Interface edits in a nanobody designed against a bacterial ABM domain-containing protein

The target is a bacterial ABM domain-containing protein. Its site spans a helical surface with both acidic and hydrophobic side chains, a loop carrying positive charge, and an adjoining strand. Every structure and effect described here is a computed prediction, and none rests on a binding measurement.

Target sequence: MFIVANRIPVAVDWQDEFENRFRQRVGQIDQQAGFVSMQILKPVSEGAPYIVFTSWQDEAAFEAWVQSEGFKLSHQNPLPKEAFTGRPMIEKHQVVIST

Starting nanobody sequence: QVQLVESGGGLVQPGGSLRLSCAASGFTFSSDSIFYMGWFRQAPGQGLEAVAAILTSGGSTYYADSVKGRFTISRDNSKNTLYLQMNSLRAEDTAVYYCAAANNYYIEEPYFVDYWGQGTLVTVSS

Backbone model:
């Protein structure tokens, strides 16, 4: 199982709008072959970012999503730069232990 | 340290072609550290404009409407080098062109670029 964690530092005044965009999203990623799940993680520690945490059957499934029209559509209308307190960054992990 | 070094700029006539190169150095420059590489440009008195990007996952490409069909972005992983082939150049393409790399999805926003090159000047004039 392959994990993609997009770490997004969101300004306090923009947190509700950030979350609402995911609640109201069109389910294009849900239809992607090899997609397992998506979780939106709200930080509880001061200074920690939101994480858009996605699980994939393998890395190839994620790469196919990035190439898809669904990915392009999902990223057409980003929040303005004022919504961010720092640069988003992407981390990729292979699950090695699961219980 | 990651460094991005552009080359290939110069003076060219309208309708001409140039190929820009961006040599990346530093072994931390990998697909796990970078989501895209791309080109931005800044015309005199203007802000930065996204020109083209290539994603490291899957190699998808993006182009500004003003350059679609004329410019081609590509990457040679064995040389760790990004290219911009610019054909059918117009006077409005005159700008300093910057190589860029970032580990995020915001391919059109210069504020979120993690690494910048020094820039290379392209002048399109008779």
């Amino acid at each position: 199982m392959f994990i993609v964690a997009n770490r997004i530092p969101v300004a306090v005044d923009w947190q509700d709008e950030f979350e609402n965009r995911f609640r109201q999203r069109v389910g294009q990623i849900d239809q992607q072959a090899g997609f397992v799940s998506m979780q939106i993680l709200k930080p509880v520690s001061e200074g920690a970012p939101y994480i858009v945490f996605t699980s994939w059957q393998d890395e190839a499934a994620f790469e196919a999503w990035v190439q898809s029209e669904g990915f392009k559509l999902s990223h057409q209308n980003p929040l303005p730069k004022e919504a961010f307190t720092g640069r988003p960054m992407i981390e990729k992990h292979q699950v090695v232990i699961s219980t | 340290q990651v460094q991005l070094v552009e080359s290939g700029g110069g003076l060219v006539q309208p309708g001409g072609s140039l190929r820009l190169s961006c040599a990346a150095s530093g072994f931390t420059f990998s697909s796990d550290s970078i989501f895209y590489m791309g080109w931005f440009r800044q015309a005199p008195g203007q802000g930065l404009e996204a020109v083209a990007a290539i994603l490291t996952s899957g190699g998808s490409t993006y182009y500004a409407d003003s350059v679609k069909g004329r410019f081609t972005i590509s990457r040679d992983n064995s040389k760790n080098t990004l290219y911009l082939q610019m054909n059918s150049l117009r006077a409005e393409d005159t700008a300093v062109y910057y190589c860029a790399a970032a580990n995020n999805y915001y391919i059109e926003e210069p504020y979120f670029v993690d690494y910048w090159g020094q820039g290379t000047l392209v002048t399109v004039s008779s």

Numbering is sequential along each chain and follows no antibody scheme. Edited residues always belong to the binder, and each mutant is made from, and compared with, the best design so far.

1. Ser60 to His is combined with Asn103 to Trp. Ser60, in CDR2, grazes target Val66 and Gln67, while Asn103, in CDR3, lies against target Ile90 and hydrogen-bonds to its backbone through both main chain and side chain. The pair is expected to reduce affinity greatly. No reliable binding pose emerges; losing the asparagine's bond to the strand is one possible cause.

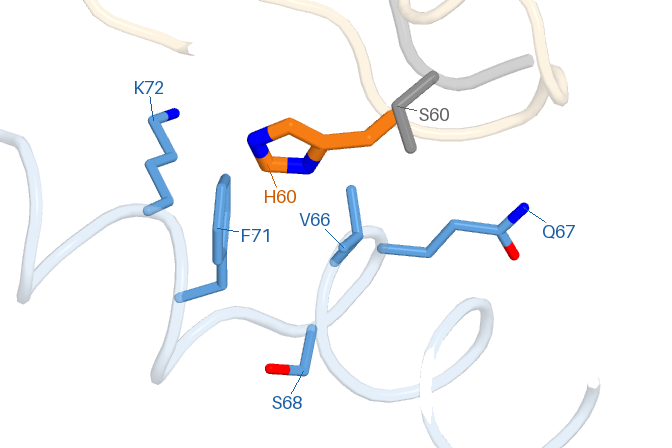
Ser60 to His near target Val66 and Gln67, with the old side chain gray, the new one orange and target residues blue. Dashes in these pictures mark polar contacts in a single prediction; some don't hold up in repeat predictions, and the text doesn't count them.

2. Asn103 to Gln lengthens the amide bonded to target Ile90, and Tyr105 to Thr removes a ring resting on target Phe71 and His75. Predicted affinity falls sharply. The mutant cannot be placed with confidence, perhaps because glutamine overshoots the strand or threonine leaves the aromatic patch uncovered.

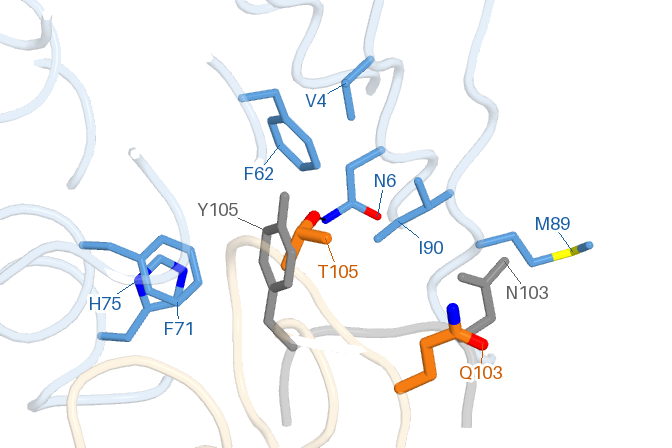
Asn103 to Gln and Tyr105 to Thr, with target Phe71, His75 and Ile90.

3. Gly58 to Leu and Ser60 to Arg enlarge CDR2 residues that lightly touch target Gln67 and, for Ser60, Val66. A large reduction in affinity is expected. The new contacts are uncertain, but this turn may lie too close to the helix for long side chains.

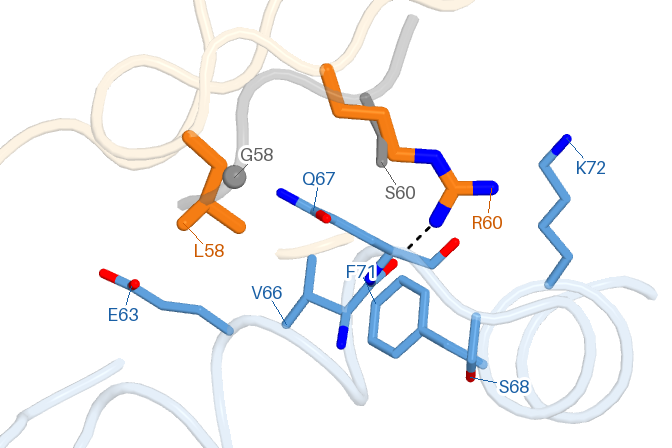
Gly58 to Leu and Ser60 to Arg, with target Glu63, Val66 and Gln67.

4. Asn104 to Gly and Tyr111 to Glu replace residues lying against target Pro88 and Lys81, respectively. Together they are expected to reduce affinity severely. No dependable pose is found. Glutamate should complement lysine, so a loosening of CDR3 by glycine is plausible, although the edits are not separated.

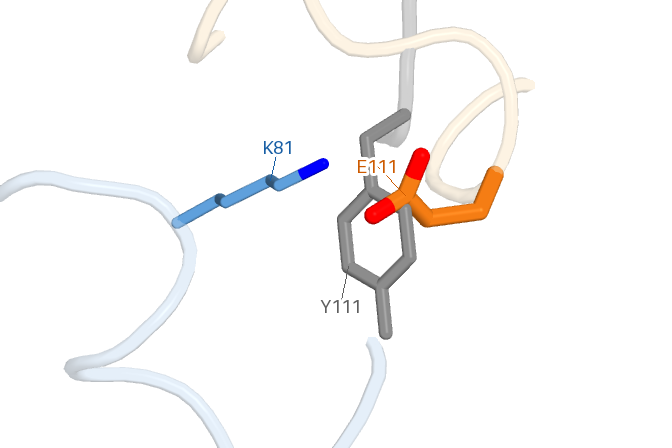
Tyr111 to Glu beside target Lys81.

5. Phe35 to Leu alters a CDR1 contact with target Val66, Phe71 and Ile90, and Tyr106 to Ser alters a CDR3 contact with target Pro78, Phe84 and Pro88. The mutant is predicted to bind far more weakly. Its placement is unresolved, and the smaller side chains probably leave both hydrophobic patches underfilled.

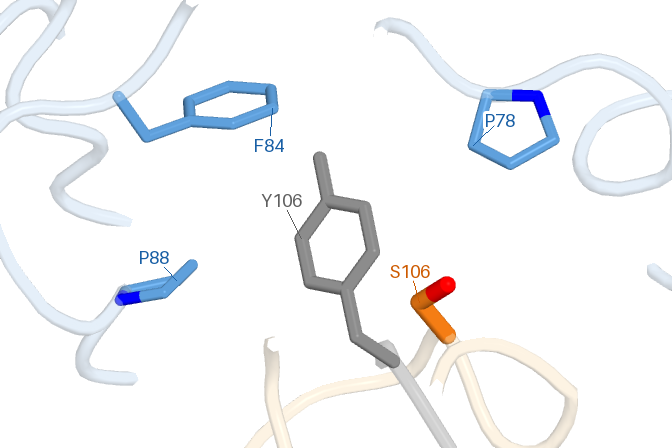
Tyr106 to Ser, with target Pro78, Phe84 and Pro88.

6. Asn103 to Leu and Asn104 to Met make the residues facing target Ile90 and Pro88 nonpolar. Expected affinity is greatly reduced. The complex is not confidently modelled, but leucine cannot reproduce the side-chain hydrogen bond to the strand, which may matter more than added hydrophobic surface.

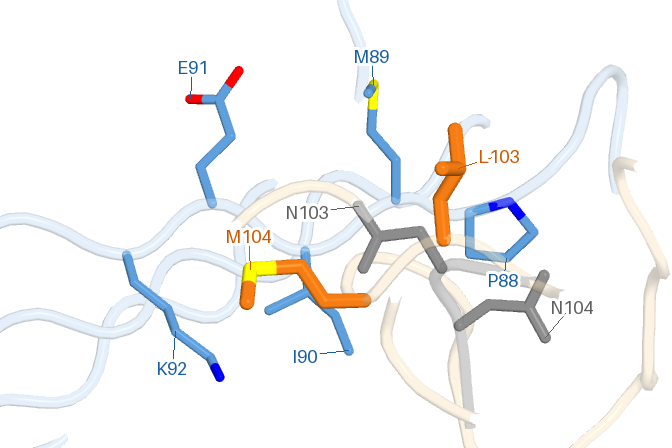
Asn103 to Leu and Asn104 to Met, laid onto the earlier pose beside target Pro88, Met89 and Ile90.

7. Thr56 to Gly trims a residue with no steady target contact, and Tyr111 to Asp replaces the ring against target Lys81. These edits are expected to enhance affinity, and both are carried forward. Asp111 forms a salt bridge with that lysine, and Gly56 brushes target Glu63, Val66 and Gln67. Binder Ser57 gains hydrogen bonds to target Glu63, and binder Phe35 reaches target Phe62. Charge pairing and a closer approach of CDR2 may both contribute.

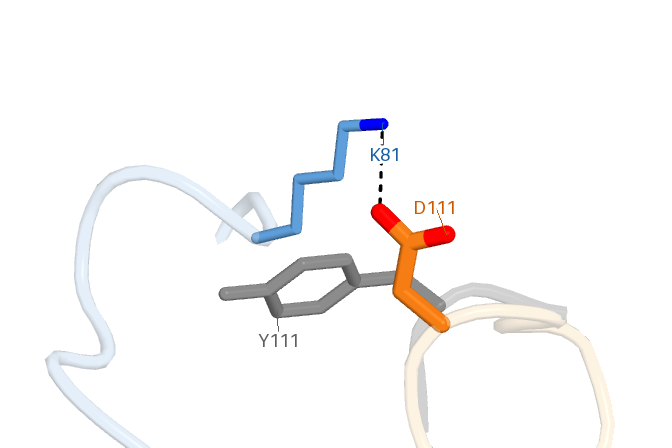
Tyr111 to Asp beside target Lys81.

8. Ser57 to Lys is paired with Tyr105 to Met. The serine hydrogen-bonds to target Glu63; the tyrosine, in the best design so far, hydrogen-bonds to target Asn6 and His75 and also contacts Phe71 and Ile90. Enhanced affinity is predicted, and both edits are kept. Lys57 retains a backbone hydrogen bond to target Glu63 and adds a salt bridge to target Glu59, while Met105 nestles among target Phe62, Phe71, His75 and Ile90. Binder Gly58 gains a backbone bond to target Glu63, though binder Asn104 loses its bond to target Pro88. Lysine plausibly suits the acidic helix, and flexible methionine the hydrophobic pocket.

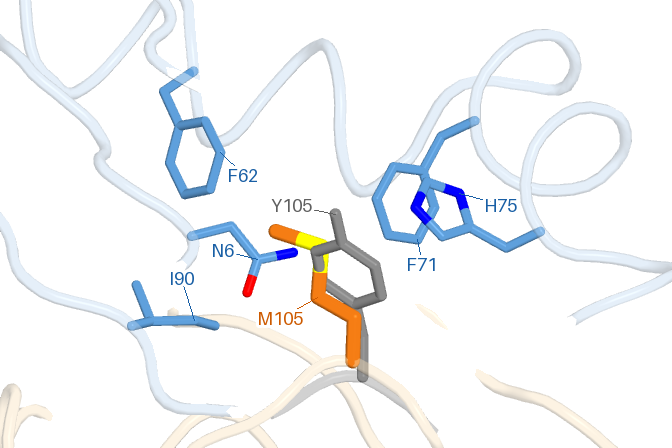
Tyr105 to Met among target Asn6, Phe62, Phe71, His75 and Ile90.

9. Asp32 to Tyr and Met37 to Asn both fall in CDR1. Asp32 forms a salt bridge with target Lys92 but sits near the like charge of target Glu59; Met37 makes no steady contact. The mutant is expected to have reduced affinity. Tyr32 touches target Phe2, Glu59 and Lys92 and hydrogen-bonds to the glutamate, while Asn37 stays off the interface. Binder Gly58 loses its bond to target Glu63, and Met105 its contact with target Phe62. These losses and the missing salt bridge may outweigh the gains.

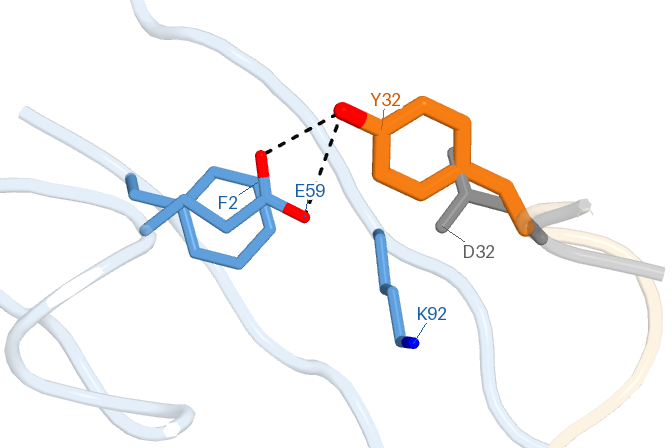
Asp32 to Tyr, with target Phe2, Glu59 and Lys92.

10. Gly56 to Lys adds a long side chain where the binder skims target Glu63 and Val66, and Asn104 to Asp charges the residue against target Pro88. A steep drop in affinity is predicted. No trustworthy pose results; crowding at the helix or an unpartnered charge beside the proline could be responsible.

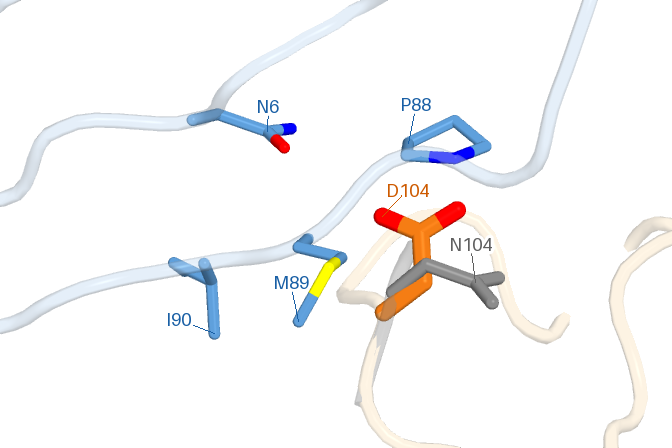
Asn104 to Asp, with target Asn6, Pro88, Met89 and Ile90.

11. Asn103 to Trp replaces the residue bonded to target Ile90, and Met105 to Tyr restores the original residue where methionine contacts target Phe62, Phe71, His75 and Ile90. This is expected to reduce affinity greatly. Tyr105 recovers hydrogen bonds to target Asn6 and His75, but Trp103 merely leans on target Met89, and some CDR1 and CDR2 contacts disappear. Loss of the strand pairing is a likely contributor.

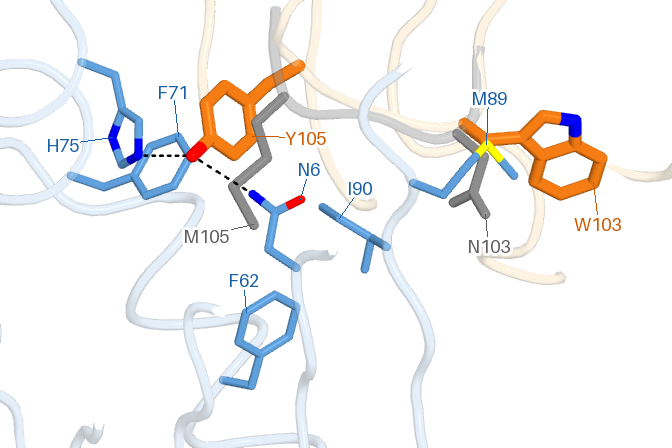
Asn103 to Trp and Met105 to Tyr, with target Asn6, His75, Met89 and Ile90.

12. Leu55 to Asp changes a contact with target Phe71, and Tyr106 to Trp enlarges the ring on target Pro78, Phe84 and Pro88. Computed affinity is much lower. The binding geometry is uncertain, but a carboxylate is costly to bury against phenylalanine, and the indole may fit the loop poorly.

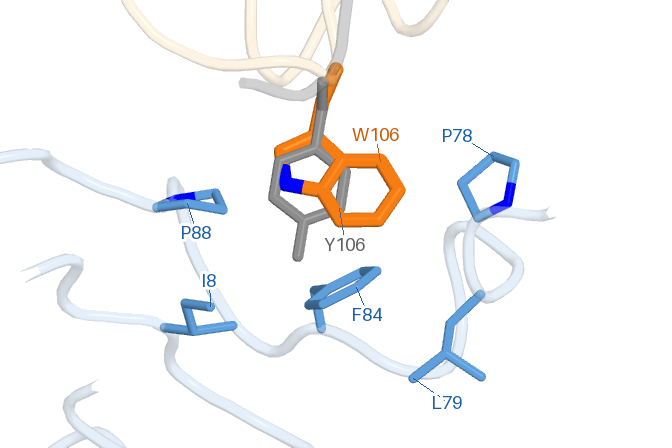
Tyr106 to Trp, with target Pro78, Phe84 and Pro88.

13. Lys57 to Ser reverts the partner of target Glu59 and Glu63, and Ser60 to Gly removes a side chain now resting on target Gln67. The edits are expected to reduce affinity. Ser57 hydrogen-bonds to target Glu63 without replacing the salt bridge, and Gly60 only grazes the glutamine. This is consistent with a useful positive charge at binder position 57, though it does not isolate it.

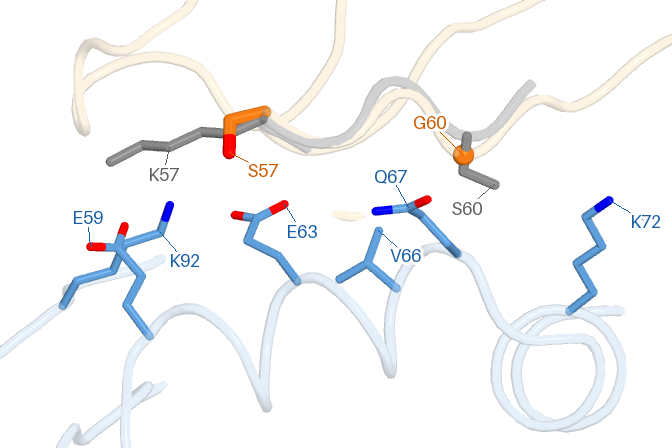
Lys57 to Ser and Ser60 to Gly, with target Glu59, Glu63 and Gln67.

14. Asn103 to Arg changes the partner of target Ile90, and Asp111 to Gly changes a residue with a salt bridge to target Lys81 and a backbone bond to target Arg87. Affinity is predicted to fall greatly. No pose is convincing, possibly because CDR3 loses polar anchors on both strand and loop.

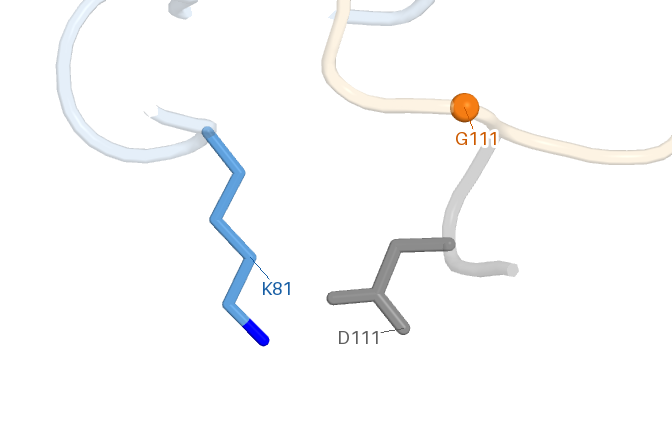
Asp111 to Gly, laid onto the earlier pose beside target Lys81.

15. Asp111 to Asn neutralizes the partner of target Lys81, and Phe112 to Tyr adds a hydroxyl to the ring against target Phe84, Arg87 and Pro88. Although conservative, the edits are expected to reduce affinity sharply. The new contacts cannot be assigned; a lost salt bridge or a buried hydroxyl could explain the result.

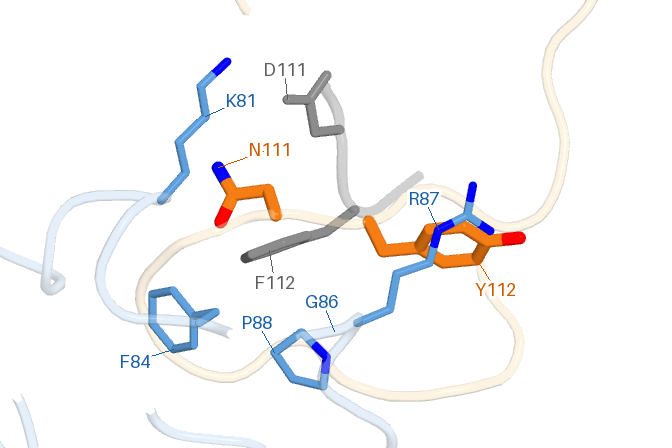
Asp111 to Asn and Phe112 to Tyr, laid onto the earlier pose near target Lys81, Phe84 and Arg87.

16. Asp32 to Tyr and Asn103 to Tyr put rings in place of the partners of target Lys92 and Ile90. Reduced affinity is expected. Tyr32 lies on target Met89 and Glu91, with no salt bridge. Tyr103 also touches target Met89 and keeps the main-chain bond to Ile90, though not the side-chain one. That surviving bond may explain why the penalty is milder than in other mutants at binder position 103.

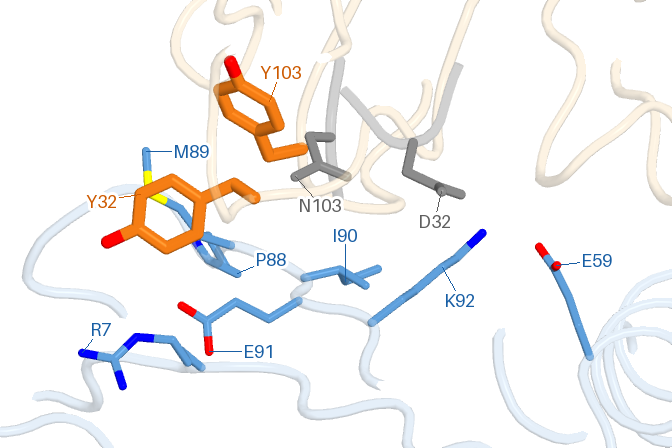
Asp32 to Tyr and Asn103 to Tyr, with target Met89, Ile90, Glu91 and Lys92.

17. Asp32 to Tyr, at the salt bridge with target Lys92, now accompanies Val113 to Ile, at a backbone bond with target Arg87. The combination is expected to reduce affinity. Ile113 keeps its bond, and Tyr32 meets target Phe2, Glu59 and Lys92. The binder gains contacts with target Lys72, but CDR2 sheds others with target Glu59, Glu63 and Gln67. Every Tyr32 mutant lacks the salt bridge, suggesting a shared cause.

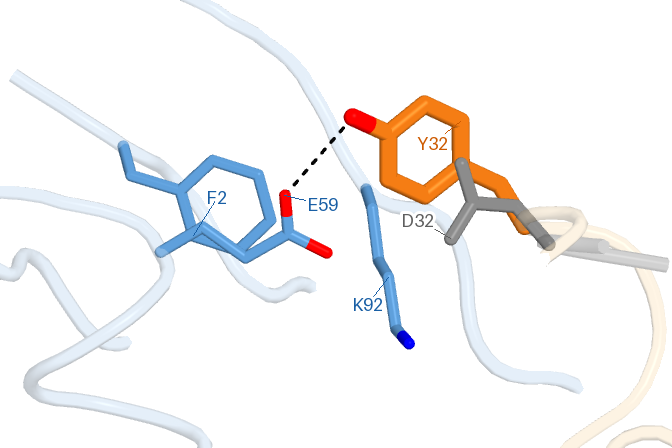
Asp32 to Tyr beside target Phe2, Glu59 and Lys92.

18. Gly56 to Tyr adds bulk at a light contact with target Glu63 and Val66, and Phe112 to Ile replaces the ring on target Phe84, Arg87 and Pro88. Much weaker binding is predicted. The nanobody has no well-defined placement; tyrosine may crowd the helix, and branched isoleucine may cover the loop poorly.

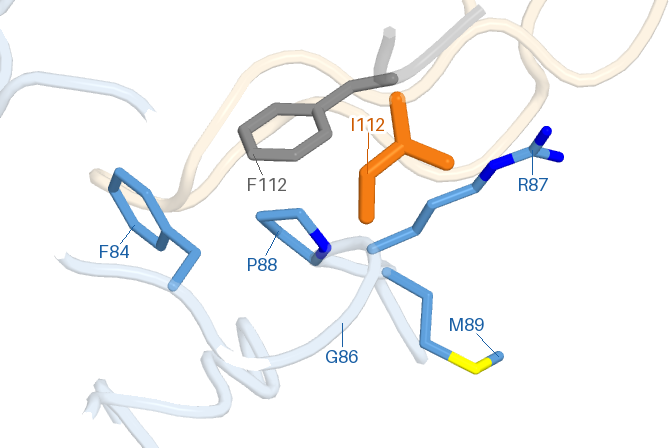
Phe112 to Ile, laid onto the earlier pose near target Phe84, Arg87 and Pro88.

19. Tyr106 to Phe and Phe112 to Ser edit the rings that share target Phe84 and Pro88. This mutant is expected to have greatly reduced affinity. Its pose is unreliable. Removing a whole ring seems the larger disturbance, but a role for the tyrosine hydroxyl cannot be excluded.

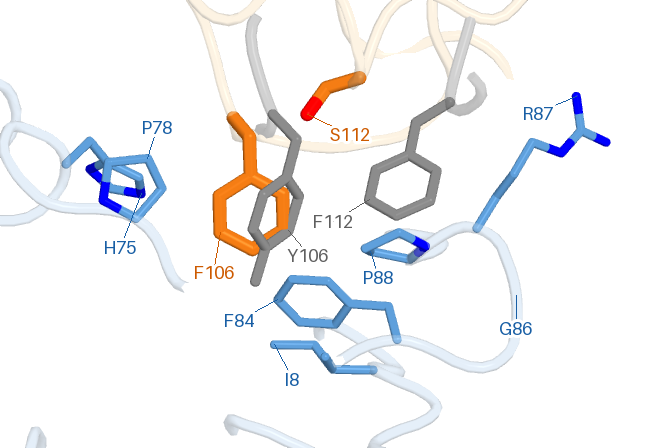
Tyr106 to Phe and Phe112 to Ser, with target Pro78, Phe84, Arg87 and Pro88.

The best design overall is mutant 8, carrying Thr56 to Gly, Ser57 to Lys, Tyr105 to Met and Tyr111 to Asp. Its interface is confidently modelled, and the edits together are expected to enhance affinity greatly over the starting nanobody.

Final sequence: QVQLVESGGGLVQPGGSLRLSCAASGFTFSSDSIFYMGWFRQAPGQGLEAVAAILGKGGSTYYADSVKGRFTISRDNSKNTLYLQMNSLRAEDTAVYYCAAANNMYIEEPDFVDYWGQGTLVTVSS

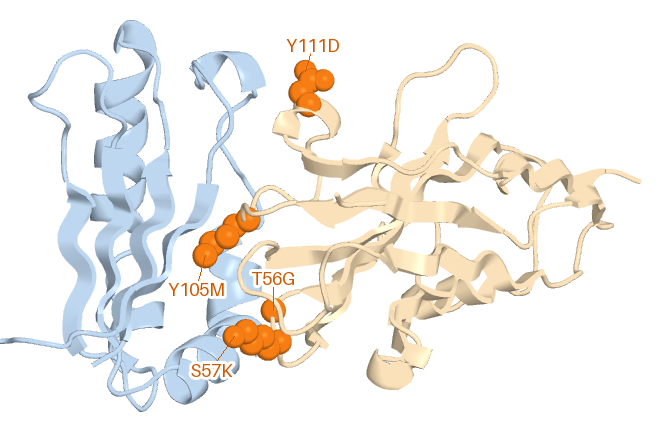
The whole final complex, with the target pale blue, the binder pale orange and side chains that differ from the start as orange spheres.

For this target, the predictions favor a hydrophobic center, a hydrogen-bonded strand and complementary charges around them, although paired edits leave each individual preference an inference. Binder Phe35, Leu55 and Met105 cover the patch around target Phe71, while the rings of binder Tyr106 and Phe112 cover target Phe84 and Pro88. Binder Asn103 supplies a short amide and main-chain pairing to target Ile90. At the rim, the favored charges are positive at binder position 57, facing target Glu59, and negative at binder positions 32 and 111, facing target Lys92 and Lys81. Binder Asp114, never edited, pairs similarly with target Arg87.

The predictions also favor small residues at binder positions 56, 58 and 60, where CDR2 approaches the helix. They argue against replacing the binder's Asn103 or Asn104, altering its rings at 106 and 112, placing charge against the hydrophobic center, or trading a salt bridge for extra aromatic contact.